The target is a PIN domain-containing protein from Bacillales, and the sequence used here may be just one domain of it. Its binding site is a mostly helical surface, with a short loop, where aromatic and aliphatic side chains sit among many charged ones.

Target sequence: MYRKKGRKRLMLDSNLIKQLIKERSELHLNDPKGYDFWERLTELLSANTLETIEFFEACTEQEAYWLSEIFEDISARVNSRDFIECIKRVDRKYPELQLSKDIRVAEDFMDRT

The starting design, a 68-residue minibinder: MTPEERELAERLIDEAVRQFREAKARGDEEDVQYLKRGGIKRPLRELFDDEDVFLEVFEELRRRLAEA

Structure prediction before any mutation:
């Protein structure tokens, strides 16, 4: 059962997030339709920082690969060192993805909204 | 940044701005939003090994697209 305490709008819908990532992965890397997925995923993953961190702690390598496209978009909205440390842990978990550059962009996007 | 990196970065940014302006001119809103959002970040990270150089190039690209 999802937690009920402290929610005002919506719980993070991890199944929808996973589905959107899968659909993004089926597009060519440079497909302009990717923008819709970026926008939707950013909104979903910026609503509650703790729930977002929990999602990233459990995500697969494929999910981390595609979500790295929007690290900076999430970072700009949540403006959280805890989120930055979370994606650093994802990079250590999946070092073959080589996410250090994506994380560097995300760090630089803090405080830019 | 080496002179070679600078020249490559300028060529890539100029091409992205050109594509963005063409998408705007033809009314292709999907392509406009995609290009403006940084649909080329992943190729850029592969072309620039140094993280500081990559960040500089990426931020300049975003700035140029926002002003185009």
């Amino acid at each position: 059962m999802y937690r009920k305490k402290g929610r005002k709008r919506l719980m993070l819908d991890s199944n929808l997030i996973k589905q959107l990532i899968k659909e993004r992965s089926e597009l060519h890397l440079n497909d302009p339709k990717g923008y819709d997925f970026w926008e939707r995923l950013t909104e979903l993953l910026s609503a509650n920082t703790l729930e977002t961190i929990e999602f990233f702690e459990a995500c697969t390598e494929q999910e981390a690969y595609w979500l790295s496209e929007i690290f900076e978009d999430i970072s700009a909205r949540v403006n959280s060192r805890d989120f930055i440390e979370c994606i650093k842990r994802v990079d250590r978990k999946y070092p073959e993805l080589q996410l250090s550059k994506d994380i560097r962009v995300a760090e630089d996007f803090m405080d830019r909204t | 940044m080496t002179p070679e990196e600078r020249e490559l970065a300028e060529r890539l940014i100029d091409e992205a701005v050109r594509q963005f302006r063409e998408a705007k001119a033809r009314g292709d809103e999907e392509d406009v939003q995609y290009l403006k959002r940084g649909g080329i970040k992943r190729p850029l990270r592969e072309l620039f090994d140094d993280e500081d150089v990559f960040l500089e190039v990426f931020e300049e690209l975003r700035r140029r697209l926002a002003e185009a």

At the outset, binder helix 2 lies against the target's P32, Y35 and W38. Helix 3 reaches from the target's L29 to its K101 and D102, and helix 4 runs along its R104, V105 and F109. All structures and binding outcomes here come from computation rather than measurement. Each mutant is built on the parent sequence, meaning the best design so far, and compared with it.

## Mutant 1: P43->N

With the starting design as the baseline, P43->N greatly raises predicted affinity for the target. The proline, in helix 3, has no lasting contact, whereas asparagine hydrogen-bonds to target N30. The backbone of binder D49 also gains a hydrogen bond to target K101. Both the new bonds and the removal of a helix-straining proline may contribute. N43 joins the parent sequence.

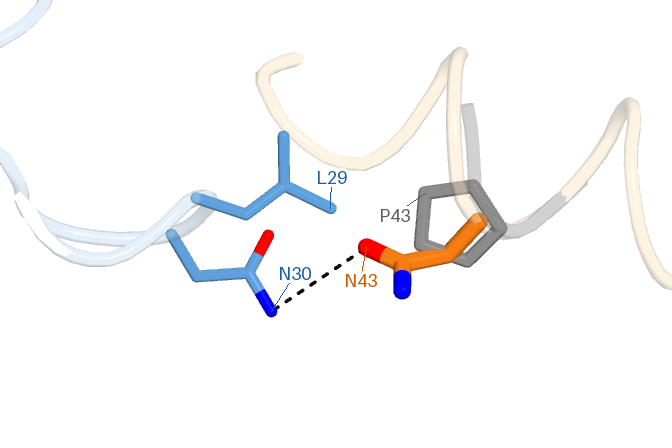
P43->N beside target L29 and N30, with the old side chain in gray, the new one in orange and target residues in blue. In every panel, a dashed line is a polar contact in that particular model; the description keeps to bonds found in a majority of the models.

## Mutant 2: R62->M

Adding R62->M to the binder should make binding much weaker. The arginine, in helix 4, rests against target F109, and the mutant has no reliable predicted placement on the target. Methionine can usually pack against an aromatic ring too, so the contacts do not explain the loss. R62 stays.

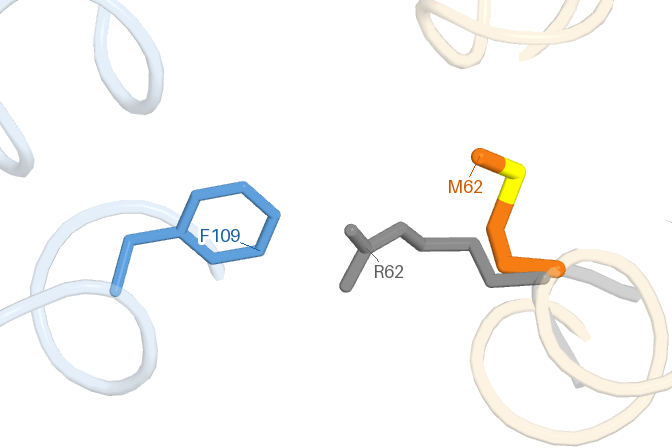
R62->M overlaid on the parent's pose, near target F109.

## Mutant 3: R45->L, F54->V, F58->Y, R62->D

The predicted effect of R45->L, F54->V, F58->Y and R62->D on binding is strongly negative. In the parent, R45 forms a salt bridge with target D102, both phenylalanines touch target V105, and R62 meets target F109. No dependable complex emerges for the mutant, and the blame cannot be assigned to any one swap. None is kept.

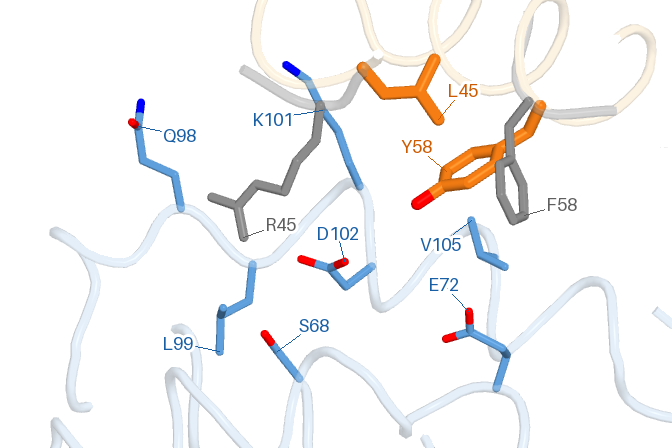
R45->L and F58->Y overlaid on the parent's pose, with target residues including E72, K101, D102 and V105.

## Mutant 4: F58->A

In this binder, F58->A is predicted to reduce binding sharply. The ring, on helix 4, lies against target V105, and with alanine the binder's position becomes uncertain. A methyl group probably cannot fill the hydrophobic space that the ring occupies. F58 stays.

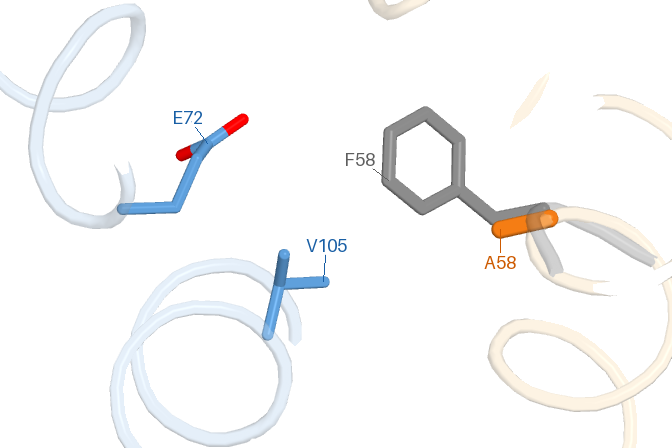
F58->A overlaid on the parent's pose, near target E72 and V105.

## Mutant 5: G39->L

Relative to the parent sequence, G39->L greatly lowers predicted affinity. This helix 3 glycine only grazes target N30 and W38, yet the leucine mutant cannot be placed with confidence. There may simply be no room for a bulky side chain here. G39 stays.

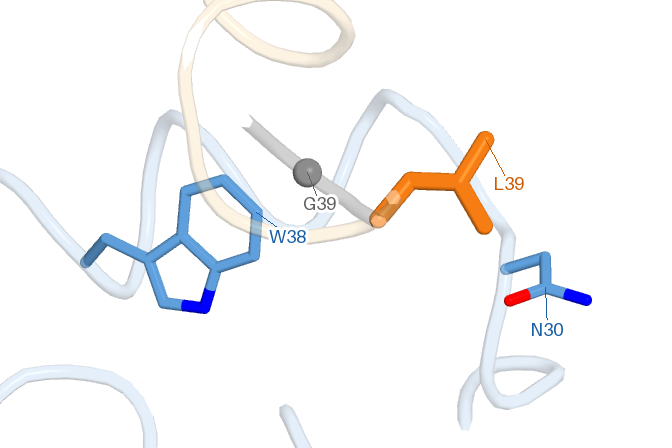
G39->L beside target N30 and W38.

## Mutant 6: R45->M

Adding R45->M should make binding tighter. The arginine, in helix 3, pairs with target D102 and hydrogen-bonds to the target backbone at L97 and Q98. Methionine gives up these bonds, but keeps its own backbone bond to target K101 and packs against both K101 and D102. Elsewhere, binder R42 loses a salt bridge to target E69, and binder E59 is no longer near the like charge of target D108.

Arginine's polar bonds may not repay the cost of stripping water from its charge, especially beside the target's positive K101. M45 is carried forward.

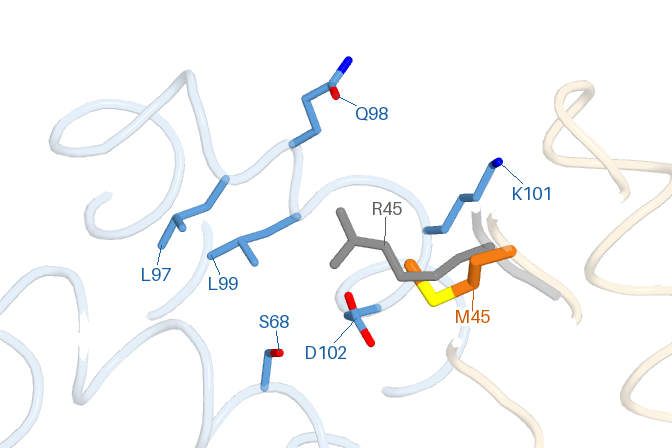
R45->M among target S68, L97, Q98, L99, K101 and D102.

## Mutant 7: G39->S

The computed effect of G39->S on binding is negative. Serine loses glycine's faint touch on target N30 and W38 and finds no stable partner. Binder R42 regains its salt bridge to target E69, but binder E30 comes close to the similarly charged target D36. Taken with the leucine result, this suggests that even a small side chain fits poorly here. G39 stays.

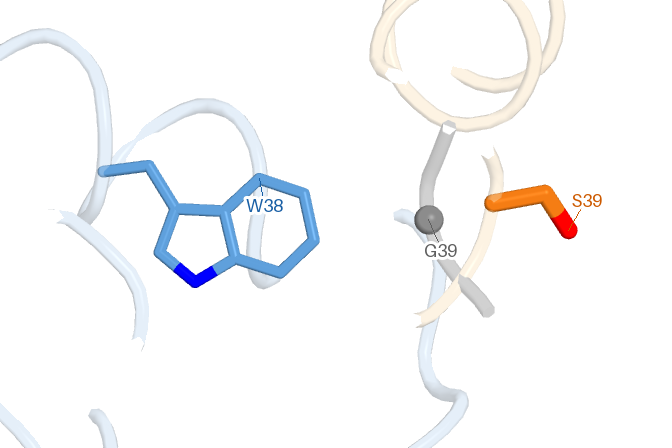
G39->S beside target W38.

## Mutant 8: R42->T, M45->A, D52->Q, R62->L

In this binder, R42->T, M45->A, D52->Q and R62->L together boost predicted binding. T42 still touches target L29 but lacks arginine's hydrogen bonds to target Y65 and S68. A45 keeps only the backbone bond to target K101. Q52 gives up a salt bridge with target R104, and L62 merely brushes target F109, though it removes a positive charge near target R112.

Since contacts are mostly lost, they do not readily explain the gain, and this mutant alone cannot tell us which swap helps. All four enter the parent sequence.

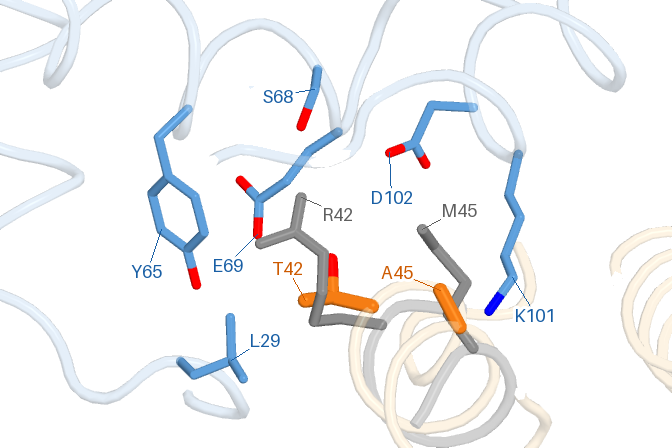
R42->T and M45->A with target L29, Y65, S68, E69, K101 and D102.

## Mutant 9: A45->G

With the new parent sequence as the baseline, A45->G greatly lowers predicted affinity. Alanine bonds to target K101 through its backbone, as glycine could in principle, yet the mutant yields no trustworthy complex. Glycine's flexibility may loosen helix 3 where that backbone needs to be held in place. A45 stays.

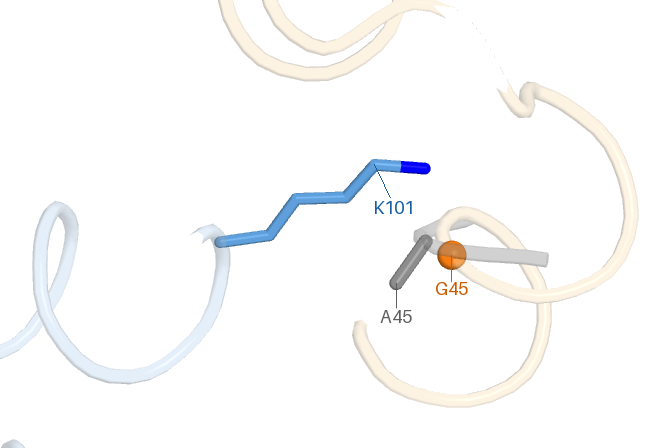
A45->G beside target K101.

## Mutant 10: L62->R

Adding L62->R should make binding weaker. Arginine packs more fully against target F109, and binder Y34 gains a bond to the backbone of target N30, but a positive charge returns near target R112. That repulsion may outweigh the extra contact. The reversal shows that leucine is preferred to arginine in this background, although the earlier methionine result warns that removing the charge is not always enough. L62 stays.

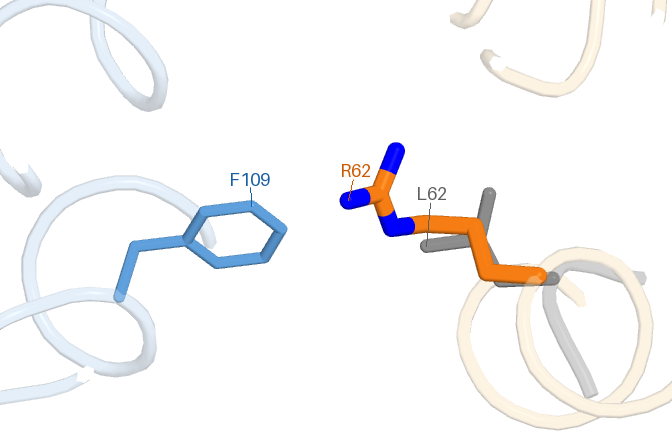
L62->R beside target F109.

## Mutant 11: D49->N

The modelled effect of D49->N on binding is strongly negative. The aspartate, in the loop between helices 3 and 4, bonds through its backbone to target K101, while asparagine holds no consistent contact. The binder shifts, and its Y34 loses a hydrogen bond to target N30. The negative charge may help position the loop around the target's lysine. D49 stays.

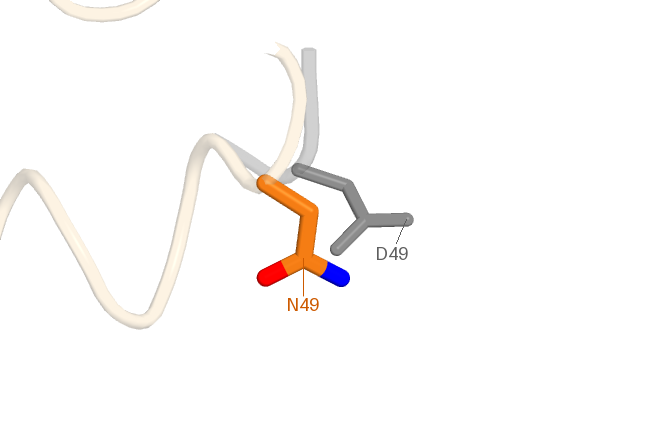
D49->N with the parent binder overlaid on the new pose and no target residue near enough to draw.

## Mutant 12: Q33->F

In this binder, Q33->F is expected to reduce binding greatly. The glutamine, in helix 2, touches target Y35, and phenylalanine extends that contact to target N30, P32, G34 and W38. Binder R37 and E59 gain contacts too. However, binder Y34 loses its bond to target N30 and its packing on target P32, and binder E30 leaves target K33. The new ring seems to gain its contacts at its neighbors' expense. Q33 stays.

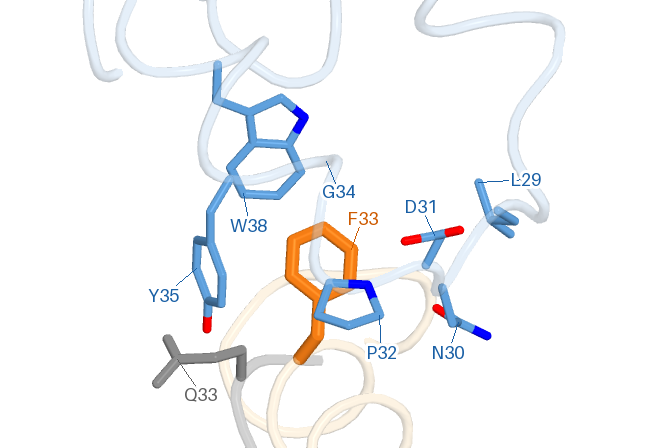
Q33->F with the parent binder overlaid on the new pose, near target residues including N30, P32, Y35 and W38.

## Mutant 13: F58->E

Compared with the parent sequence, F58->E lowers predicted affinity by a wide margin. A carboxylate replaces the ring that covers target V105, and no convincing bound arrangement is found. As with alanine, the likely cause is the loss of a large nonpolar surface. F58 stays.

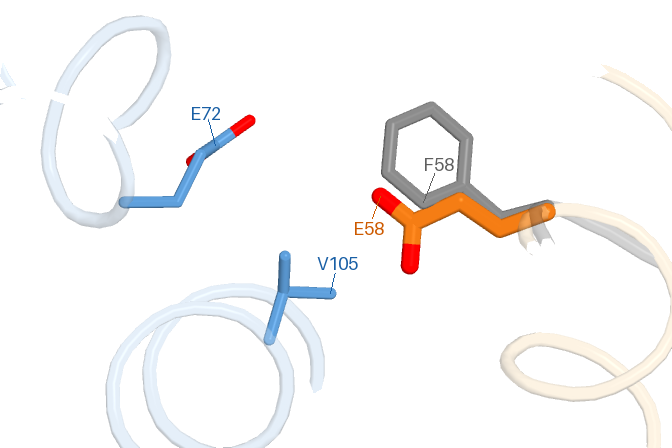
F58->E overlaid on the parent's pose, near target E72 and V105.

## Mutant 14: Y34->A

Adding Y34->A should make binding much weaker. This helix 2 tyrosine hydrogen-bonds to target N30 and nestles against target N30, P32 and W38. Alanine reaches only P32, and binder E30 and R37 lose packing as well. The tyrosine, with its broad ring and polar tip, appears to anchor this side of the interface. Y34 stays.

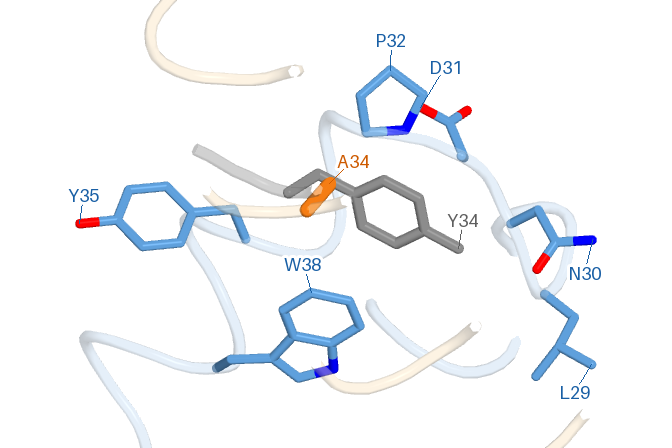
Y34->A among target L29, N30, D31, P32, Y35 and W38.

## Mutant 15: E51->A

The predicted effect of E51->A on binding is about neutral. The glutamate, in helix 4, lies against target K101 and R104 and forms a salt bridge with the latter, while alanine hardly reaches K101. Binder Q52 picks up a hydrogen bond to target R104, which may compensate. With no clear gain, E51 stays.

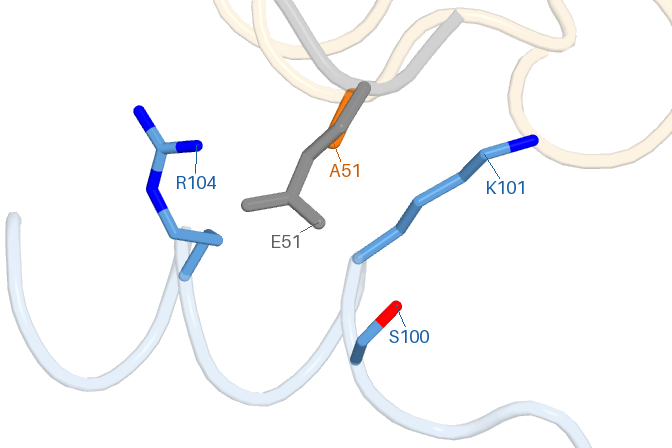
E51->A beside target S100, K101 and R104.

## Mutant 16: F54->Y

In this binder, F54->Y sharply reduces modelled binding. The phenylalanine, in helix 4, sits against target K101 and V105, and the tyrosine mutant has no well-defined position on the target. The only addition is a hydroxyl, which probably lacks either room or a bonding partner. F54 stays.

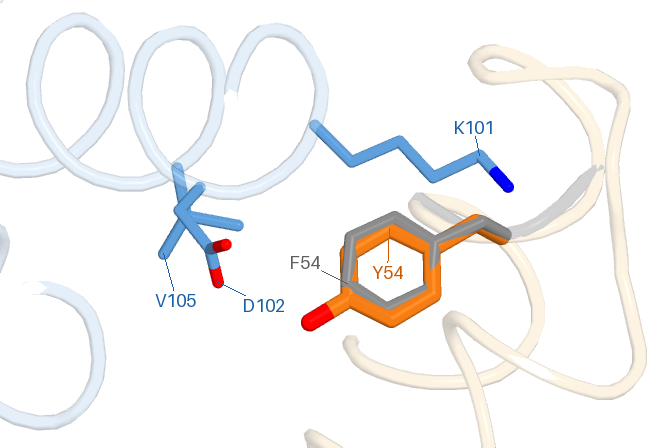
F54->Y overlaid on the parent's pose, near target K101, D102 and V105.

## Mutant 17: E30->A, D49->P, E51->N, L55->E

With the parent sequence as the baseline, E30->A, D49->P, E51->N and L55->E greatly lower predicted affinity. The binder adopts a different pose. Its position 30 moves from target P32 and K33 to a faint contact with target Q98, S100 and K101, while position 55 moves from target R104 to Y35. Binder positions 49 and 51 lose their hold altogether. Losing D49 is a plausible contributor, given mutant 11, but these swaps are not separated. None is kept.

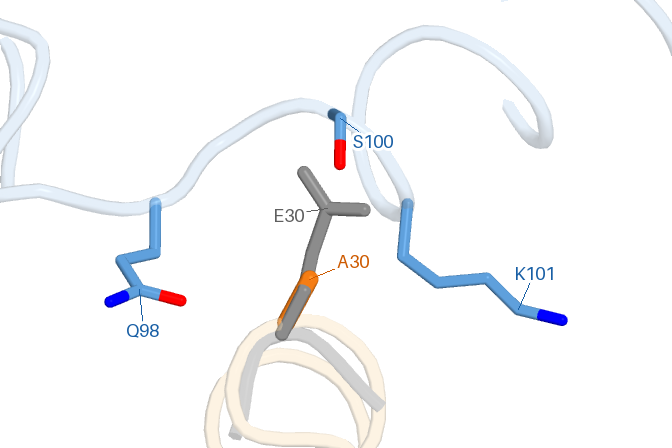
E30->A with the parent binder overlaid on the new pose, near target Q98, S100 and K101.

## What the target wants

The best design is mutant 8, which is predicted to bind far better than the start. It differs from the start by R42->T, P43->N, R45->A, D52->Q and R62->L.

Final sequence: MTPEERELAERLIDEAVRQFREAKARGDEEDVQYLKRGGIKTNLAELFDDEQVFLEVFEELLRRLAEA

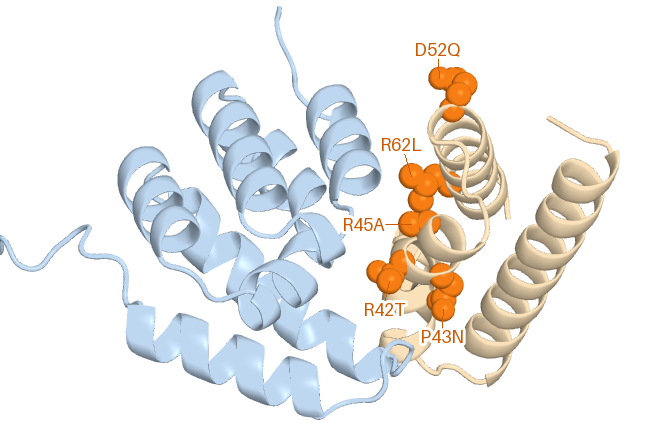
The final complex, with the target in pale blue, the binder in pale orange and side chains that differ from the start as orange spheres.

Around the target's N30, P32 and W38, the predictions favor a binder with tyrosine at 34 and asparagine at 43, both hydrogen-bonding to N30, along with glycine at 39 and glutamine rather than phenylalanine at 33. In the middle of the site, binder R37 and K41 form salt bridges with the target's acidic E72, D73 and D102, although no mutant tests them.

Around the target's K101 and V105, the predictions favor phenylalanines at binder positions 54 and 58, and backbone hydrogen bonds to K101 from positions 45, 48 and 49. That arrangement does best with aspartate at 49 and an uncharged, helix-friendly residue such as alanine or methionine at 45. Leucine is preferred to arginine at binder position 62, while the salt bridge from 51 appears dispensable.

The predictions argue against proline at binder position 43, glycine at 45, a side chain at 39, a hydroxyl on the ring at 54, and removing the ring at 34 or 58. Methionine at 62 also fares badly in the one background tried. Overall, they favor residues that preserve the fit at both ends of the site over those that simply add contacts.